# Side-chain changes in an antibody Fv against RelE/StbE

The site on the mRNA interferase RelE/StbE from Bacillaceae posed a problem of mixed chemistry. Its strands placed isoleucine and leucine beside arginine and histidine, with acidic groups nearby and a polar N-terminal loop adjoining. A binder, here an antibody Fv, had to cover nonpolar surface without leaving polar groups cut off from both water and a partner.

Target sequence: MTSNYRVIIEKKAEKFIKKQDVIRKKQIMKVIEQLQVDPYRVGNVKPVKGSDFETYRYRLGDFRLIYRIHNDELLILVLDIGPRGSIYK

Starting Fv: VH: QVQLQQSGAELVRPGTSVKVSCKASGYNFTSNSMEWIKQRPGQGLEWIGVILIREGVSNYNEKFRVKATLTADKSSSTAYMQLSSLTSDDSAVYFCARDQFKYWGQGTLVTVSA VL: DIVMTQAAPSVPVTPGESVSISCRSSKSLLSSNGKPNLFWFLQRPGQSPQVLIYRVSNRASGVPDRFSGSGSGTAFTLRISRVEAEDVGVYYCMQSVIFPVTFGSGTRLEIK

Co-folded model of the target and the binder:
Amino acid sequence: MTSNYRVIIEKKAEKFIKKQDVIRKKQIMKVIEQLQVDPYRVGNVKPVKGSDFETYRYRLGDFRLIYRIHNDELLILVLDIGPRGSIYK
Amino acid sequence: QVQLQQSGAELVRPGTSVKVSCKASGYNFTSNSMEWIKQRPGQGLEWIGVILIREGVSNYNEKFRVKATLTADKSSSTAYMQLSSLTSDDSAVYFCARDQFKYWGQGTLVTVSA
Amino acid sequence: DIVMTQAAPSVPVTPGESVSISCRSSKSLLSSNGKPNLFWFLQRPGQSPQVLIYRVSNRASGVPDRFSGSGSGTAFTLRISRVEAEDVGVYYCMQSVIFPVTFGSGTRLEIK
């Protein structure tokens, strides 16, 4: 499935994804694909409080994925992904 | 009005590096991205990559991942593309573009010659 | 990578006639609203590319209504009615649906 949004993965998040096993990588990539189709229709999402730009947190089991929507440019930036405790600093 | 003004033509030797600039005006530079595109003489267009200015995050066509480095200076509203280890295959016109390719710079000719 | 193919490298046309330029993608370009980020550009000699059409069929600001775009899936068409001398140049399709962004090889429109 293809979409209107391009996704850019920040280096920190990319490195984390590369370290995951095949099953976890597939789960993460499926979430990214869902965001590409329609980031406003994806469940398990909360806005990130205090952000000065459209930023959201997706819950993937024990992991959290932080992403930002550049809606006028149809771009999504994945800022971070990791275990719940490592994201909430 | 939106304007993208690129730096002038470059004549450089193989094995060196060159840095092309793209100075932006007439919009919120920090809240927008910048695309870079290559066009060899008489040839088509190739997408090099994009930089998200606010975050300073770049994403590259794998073909250019080692060749090109995209950066930006928020204080001067200027995006940069550095090309490294130049060869004759890098001789081309390079464009910056933004706003889903609605606005383009005038292009910068890079000529790599021994 | 999605390959964008423009089968005709050039198209001769008589002023006042209509012409169609074709573009095919190697994979289906789908979107939630049926209008993927498929663009058409005109590049006149010595100039930067100029967007004509975005999202398959939307004309960019200032583009005459004699330019229209259509298509879906893997097949897309730019139609130019009543071609004028100022329309000469190279026409490129481009997709920004799937990374990396890719352009077609271009179709040169020539007045005969």

All structures and effects on binding described here were inferred by computation, and none was measured. Binder residues carry H: for the heavy chain or L: for the light chain, and target residues have no prefix. Numbering is sequential along each chain and follows no antibody scheme. Each step was made on, and compared with, the best design so far, called the parent.

## 1. L:K35N

The change L:K35N left the modelled interface about as good as before. Lysine and asparagine alike only grazed N4 from this CDR-L1 position, suggesting that the positive charge contributed little. H:E55 added packing against R68, but the starting design remained the parent.

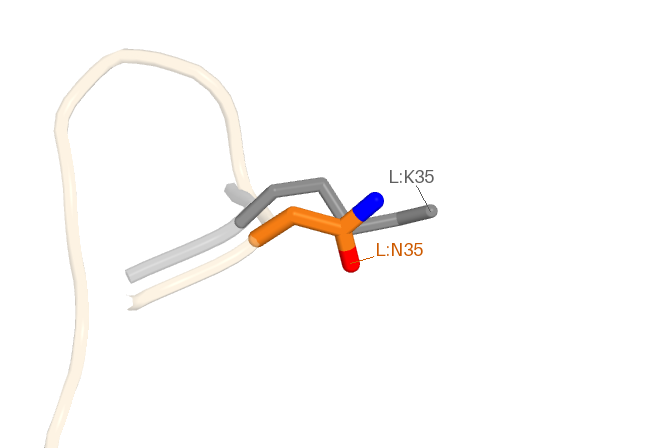
L:K35N is shown with the old side chain gray and the new one orange; target residues, blue in close-ups, were too distant to draw. In every panel, a dashed line is a polar contact in that particular model; the text goes by what most predictions agree on, which may be fewer bonds.

## 2. H:L52N

H:L52N was expected to hurt and was not kept. The CDR-H2 leucine had rested against I8, H70 and L77, a largely nonpolar patch on the target's strands. Asparagine is similar in size, but its amide probably suited that patch poorly. The variant could not be placed reliably on the target, so its contacts were unknown.

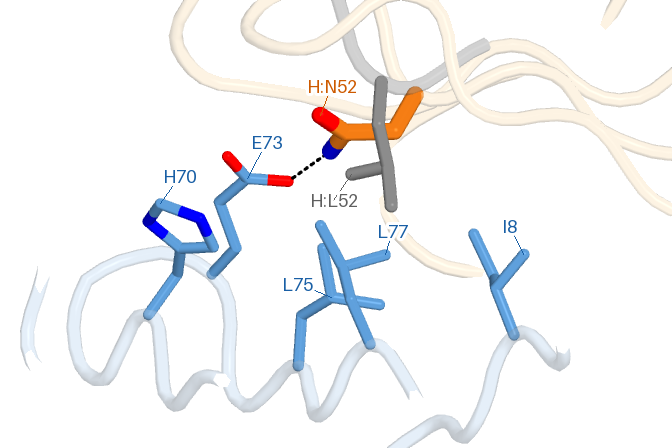
H:L52N is shown with target residues I8, H70, E73, L75 and L77.

## 3. H:Q100N

Shortening a CDR-H3 amide through H:Q100N made no appreciable difference to predicted binding. Asparagine preserved the packing on E73 and added a hydrogen bond to the D72 backbone, while H:S33 lost its side-chain bond to E73. Gain and loss may have cancelled, and glutamine stayed.

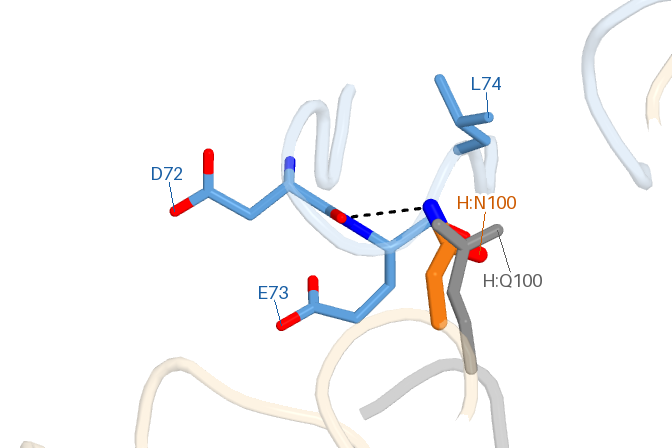
H:Q100N appears beside target residues D72, E73 and L74.

## 4. L:L30Q

With L:L30Q, the modelled interface neither improved nor deteriorated. Leucine had bonded to T2 through its main chain, and glutamine also used its main chain, adding a backbone-to-backbone bond. Nearby, L:S32 reached M1 and L:N33 bonded to the V37 backbone. These additions brought no evident benefit, and the change was set aside.

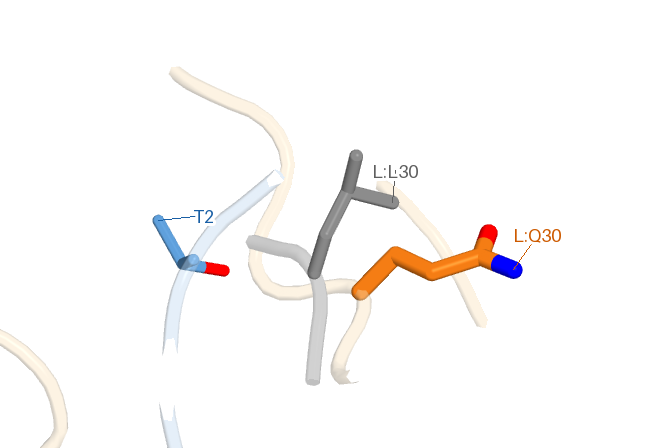
L:L30Q is drawn with target residue T2.

## 5. L:S31L

The L:S31L variant was expected to be a stronger binder and became the parent. Serine had only brushed T2 and N4, whereas leucine packed against N4. Its CDR-L1 neighbour L:N33 gained a hydrogen bond to N4 and contact with V37. The larger side chain may have seated the loop against the target's N-terminal segment, outweighing a new approach between the positive charges of H:R65 and K11.

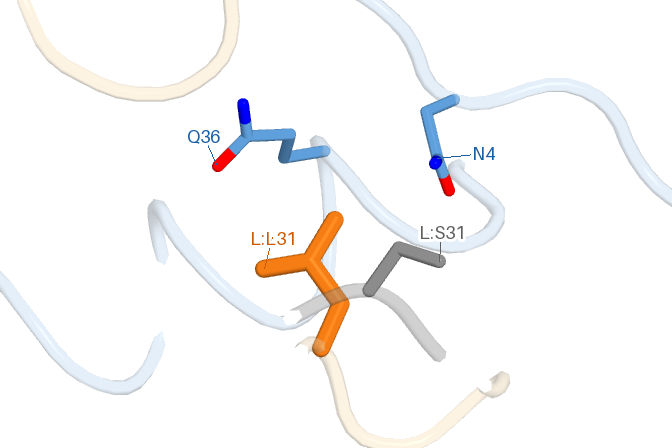
L:S31L is shown near target residues N4 and Q36, with the old binder laid onto the new pose.

## 6. H:V57M

The modelled interface deteriorated with H:V57M. Valine had touched both E10 and L77, but methionine retained only E10, and H:L52 lost contact with H70. Both side chains are hydrophobic, so shape was the likelier cause: a long, flexible chain may have disturbed the surrounding CDR-H2 packing. Valine was retained.

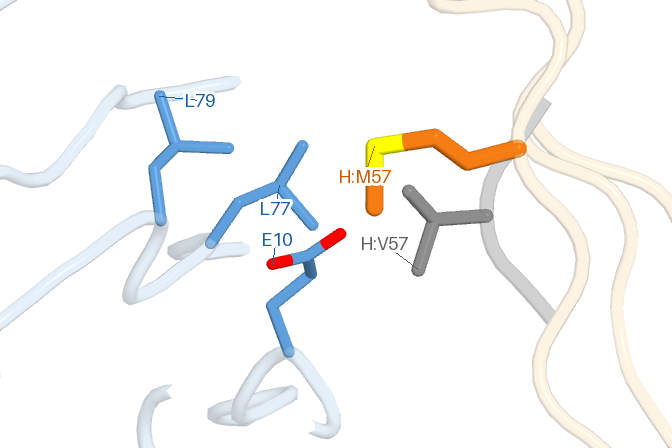
H:V57M appears with target residues E10, L77 and L79.

## 7. H:E35T

H:E35T was expected to give a weaker binder and was dropped. Glutamate had formed a salt bridge with R6. The shorter, uncharged threonine found no consistent partner, and the Fv adopted a different pose, suggesting that the charge pair helped set its orientation on the target.

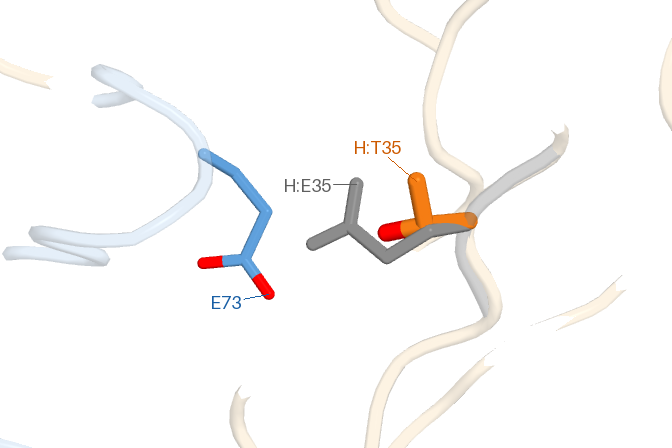
H:E35T is shown with target residue E73, the old binder being laid onto the new pose.

## 8. H:S33I, L:L31G, L:N33S and L:S96N

Together, H:S33I, L:L31G, L:N33S and L:S96N were expected to hurt, and none was kept. H:I33 lay against E73 without serine's hydrogen bonds, and L:G31 gave up most of the contact with N4. L:S33 bonded to T2 in place of contacts with N4 and V37, while L:N96 packed on R6, which serine had only skimmed.

Elsewhere, H:L52 exchanged I8 for L75, H:N32 left E73, and new hydrogen bonds joined H:Q100 to the E73 backbone and L:S32 to T2. The losses at E73 and N4 were plausible causes, although no single change was isolated.

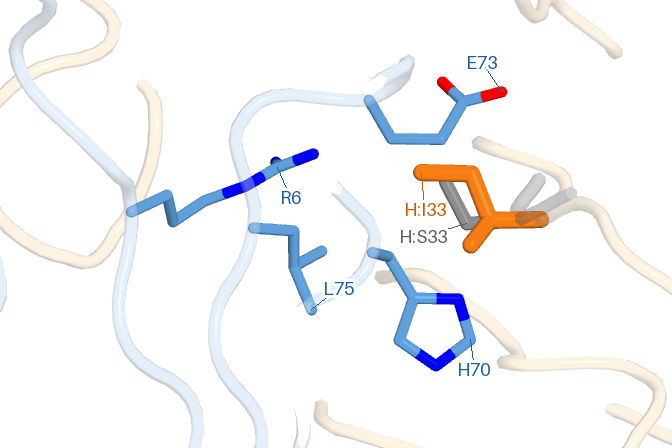
H:S33I is drawn among target residues R6, H70, E73 and L75.

## 9. L:F99N

The modelled interface improved with L:F99N, which was carried forward. The CDR-L3 phenylalanine had made no persistent target contact, and asparagine only lightly touched R6 and I8. H:L52 also gained packing on L75. Removing an unengaged aromatic ring may have let neighbouring residues settle, but the contacts did not clearly explain the result.

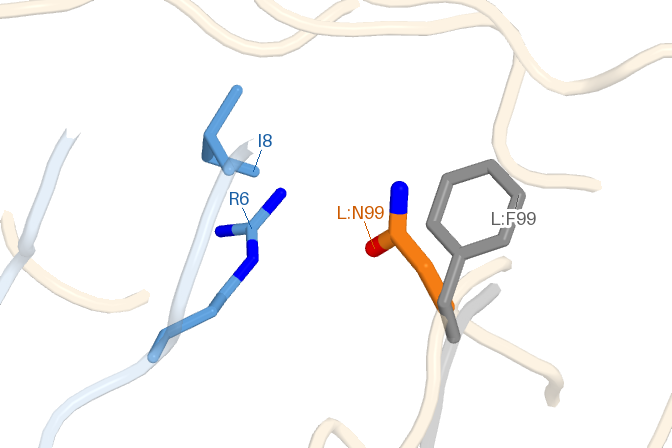
L:F99N appears near target residues R6 and I8.

## 10. H:S33W, H:R54N, H:E55S and L:L31K

The variant combining H:S33W, H:R54N, H:E55S and L:L31K was expected to be a far weaker binder and was discarded. In the parent, H:S33 had hydrogen-bonded to E73, H:R54 had lain against F53, and L:L31 against N4. H:E55 had paired with R68, bonded to H70 and touched L77. No dependable pose emerged for the variant. Added bulk near E73 and loss of the acid facing R68 could both have contributed, but their effects could not be separated.

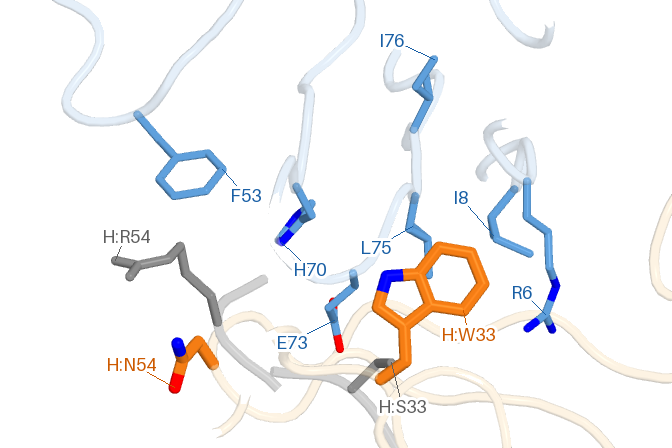
H:S33W and H:R54N are laid onto the earlier design's pose, with target residues including R6, F53, H70 and E73.

## 11. H:N32F, H:V57Q, H:N59F and L:N33Y

When H:N32F, H:V57Q, H:N59F and L:N33Y were combined, the modelled interface deteriorated. H:F32 extended its contact from E73 to D72, H:F59 reached beyond I8 to E10 and L77, and L:L31 gained E33. However, H:Q57 traded packing on E10 and L77 for a hydrogen bond to E10, and L:Y33 touched T2 and V37 without asparagine's bonds to T2 and N4.

H:L52 also lost H70 and L75, and H:E55 lost L77. The added aromatic surface apparently did not compensate for these losses, and the parent stood.

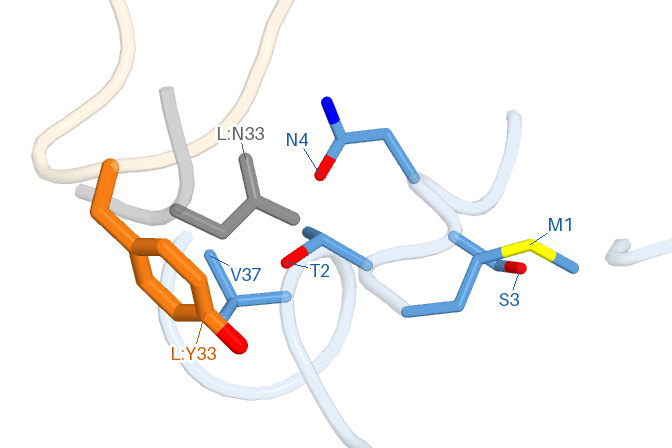
L:N33Y is shown with target residues M1, T2, S3, N4 and V37.

## 12. H:S33L

On its own, H:S33L was expected to hurt greatly. The CDR-H1 serine had hydrogen-bonded to E73 through both backbone and hydroxyl, whereas leucine merely packed there. A new bond from L:R55 to the T2 backbone did not compensate. Because the hydroxyl bond had been lost without net cost in step 3, the likelier problem was nonpolar bulk crowding the carboxylate and breaking the backbone bond too. Serine was kept.

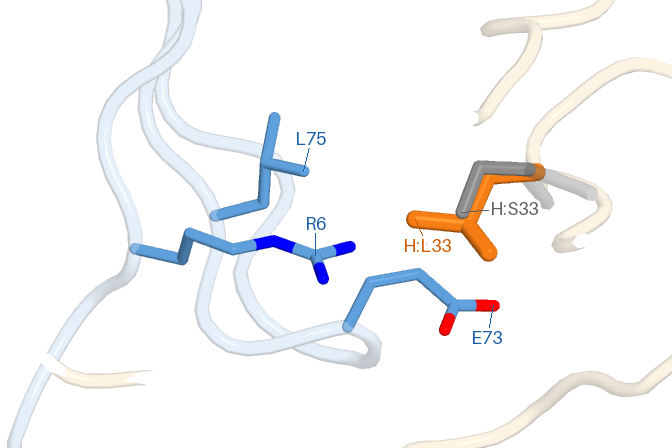
H:S33L appears with target residues R6, E73 and L75.

## 13. H:N32Y

Predicted binding was essentially unchanged by H:N32Y. Asparagine had contacted E73, and tyrosine covered D72 as well. The position seemed to have room for a ring, though extra contact with these acidic residues offered no clear advantage. The parent was not replaced.

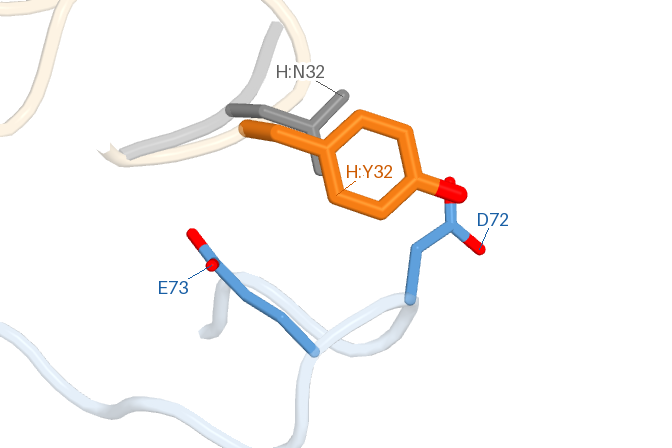
H:N32Y is drawn beside target residues D72 and E73.

## 14. H:S33Y, H:L52F, H:E55D and L:N37D

With H:S33Y, H:L52F, H:E55D and L:N37D, the modelled interface deteriorated sharply, and the set was rejected. H:Y33 lay on R6 and L75 instead of bonding to E73, and H:F52 lost I8 while keeping H70, L75 and L77. The shorter H:D55 preserved the R68 salt bridge but not the contacts with H70 and L77. L:D37 bonded to the side chain of N4 rather than its backbone.

The pose shifted, taking H:Q100 from E73 and L74 to N4, moving L:L31 from N4 to E33, and bringing H:R65 near the like-charged K18. Bulk in place of H:S33 was a plausible contributor, given step 12, but was not isolated here.

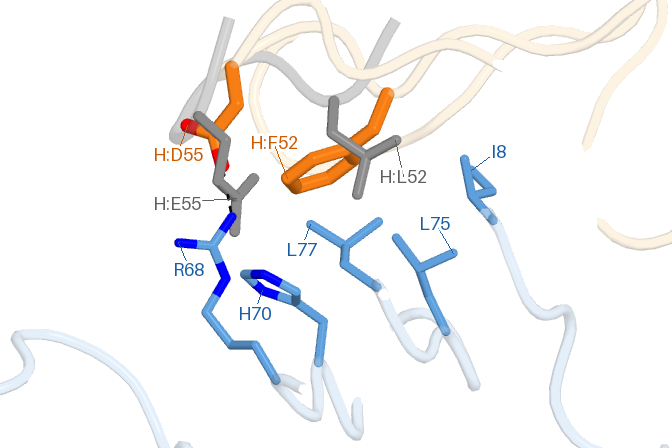
H:L52F and H:E55D are shown with target residues I8, R68, H70, L75 and L77.

## 15. H:N32D, H:S33G, H:L52E and H:R54N

H:N32D, H:S33G, H:L52E and H:R54N were jointly expected to produce a much weaker binder and were not adopted. H:D32 and H:N54 still touched E73 and F53, respectively, while H:G33 kept only the backbone bond to E73. H:E52 retained L75 but lost I8, H70 and L77, and placed its negative charge near E73. Repulsion and lost nonpolar packing probably outweighed a new bond from L:N99 to the V7 backbone, though each change's share was unknown.

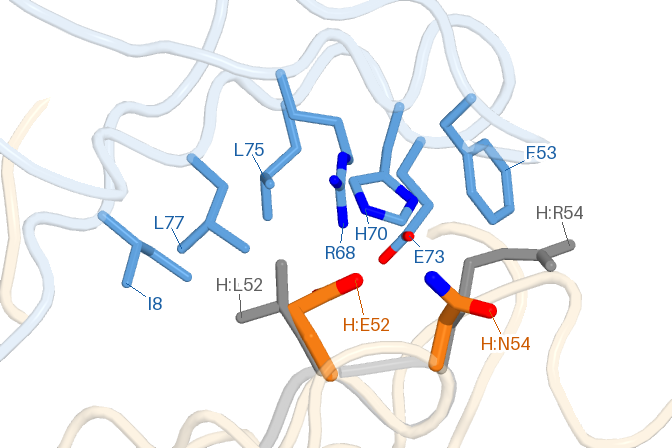
H:L52E and H:R54N appear among target residues including I8, F53, H70, E73 and L75.

## 16. H:N32H

H:N32H was expected neither to help nor to hurt. Histidine rested on E73 as asparagine had, and H:L52 lost its contact with L75 at no apparent cost. As with tyrosine, the result suggested a tolerant position. The parent stayed the same.

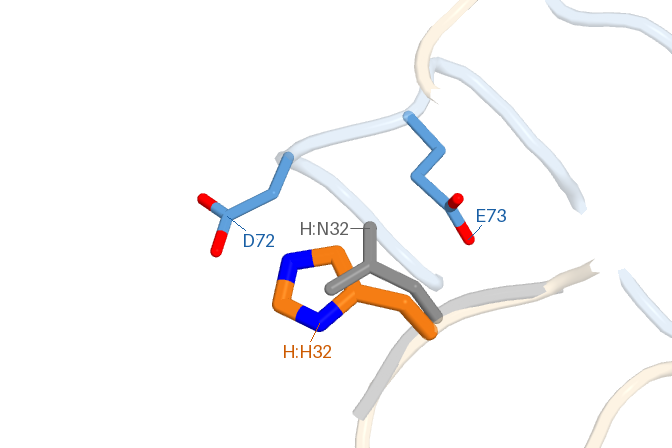
H:N32H is shown next to target residues D72 and E73.

## 17. H:N32Y, L:L30Q, L:N37Q and L:V97M

The combination of H:N32Y, L:L30Q, L:N37Q and L:V97M was expected to help and was kept. H:Y32 maintained contact with E73, and L:Q30 grazed N4, where the parent's leucine had lacked a stable partner. L:Q37 preserved the hydrogen bond to the N4 backbone, while L:M97 packed on N4 in place of valine's main-chain bond to Q36.

CDR-L1 gained main-chain bonds from L:L31 to N4 and from L:K35 to T2, and L:S32 met V37. Packing was lost between H:L52 and L75, H:V57 and L77, and H:Q100 and L74. A closer fit around the target's N-terminal loop may have explained the gain. H:N32Y and L:L30Q had each been neutral alone, the latter on an earlier parent, but neither L:N37Q nor L:V97M was tested separately, so the credit belonged to the set.

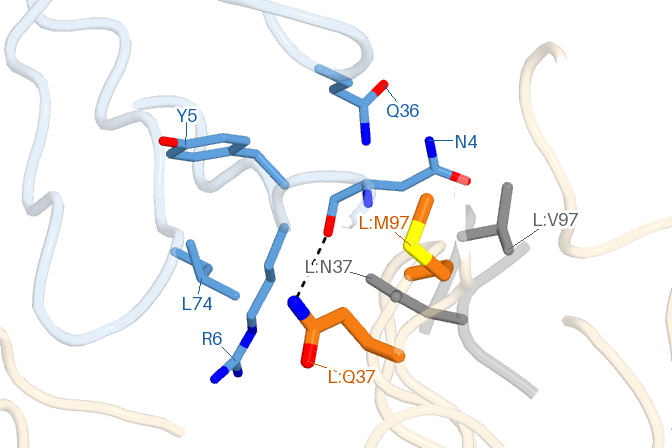
L:N37Q and L:V97M are drawn with target residues N4, Y5, R6, Q36 and L74.

## The final design

Step 17 gave the best design overall, carrying L:S31L, L:F99N, H:N32Y, L:L30Q, L:N37Q and L:V97M. It was expected to be a far stronger binder than the starting Fv, and its interface was predicted with confidence.

Final Fv: VH: QVQLQQSGAELVRPGTSVKVSCKASGYNFTSYSMEWIKQRPGQGLEWIGVILIREGVSNYNEKFRVKATLTADKSSSTAYMQLSSLTSDDSAVYFCARDQFKYWGQGTLVTVSA VL: DIVMTQAAPSVPVTPGESVSISCRSSKSLQLSNGKPQLFWFLQRPGQSPQVLIYRVSNRASGVPDRFSGSGSGTAFTLRISRVEAEDVGVYYCMQSMINPVTFGSGTRLEIK

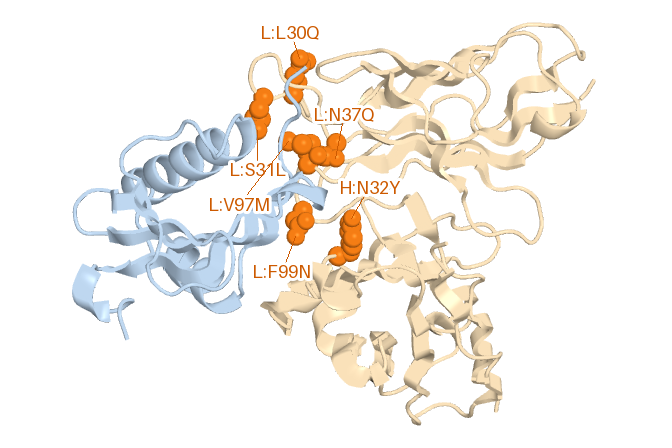
The whole final complex is shown with the target pale blue, the binder pale orange and the side chains that differ from the start as orange spheres.

## What the target asked of a binder

The predictions favored preserving the heavy-chain core: a small, hydrogen-bonding serine at H:33 facing E73, an acid at H:35 paired with R6, and an aliphatic leucine at H:52 over I8, H70 and L77. Compact valine was preferred to methionine at H:57. Glutamate at H:55 suited R68 and H70, although it was only ever replaced alongside other changes, while H:32 tolerated rings.

In the light chain, the predictions favored leucine at L:31 against N4, asparagine over phenylalanine at L:99 and, as part of a set, glutamine at L:37 and methionine at L:97 around N4. They argued against bulk at H:33, polar or acidic groups at H:52, loss of the charge at H:35, and extra contact surface gained at the expense of existing hydrogen bonds and packing.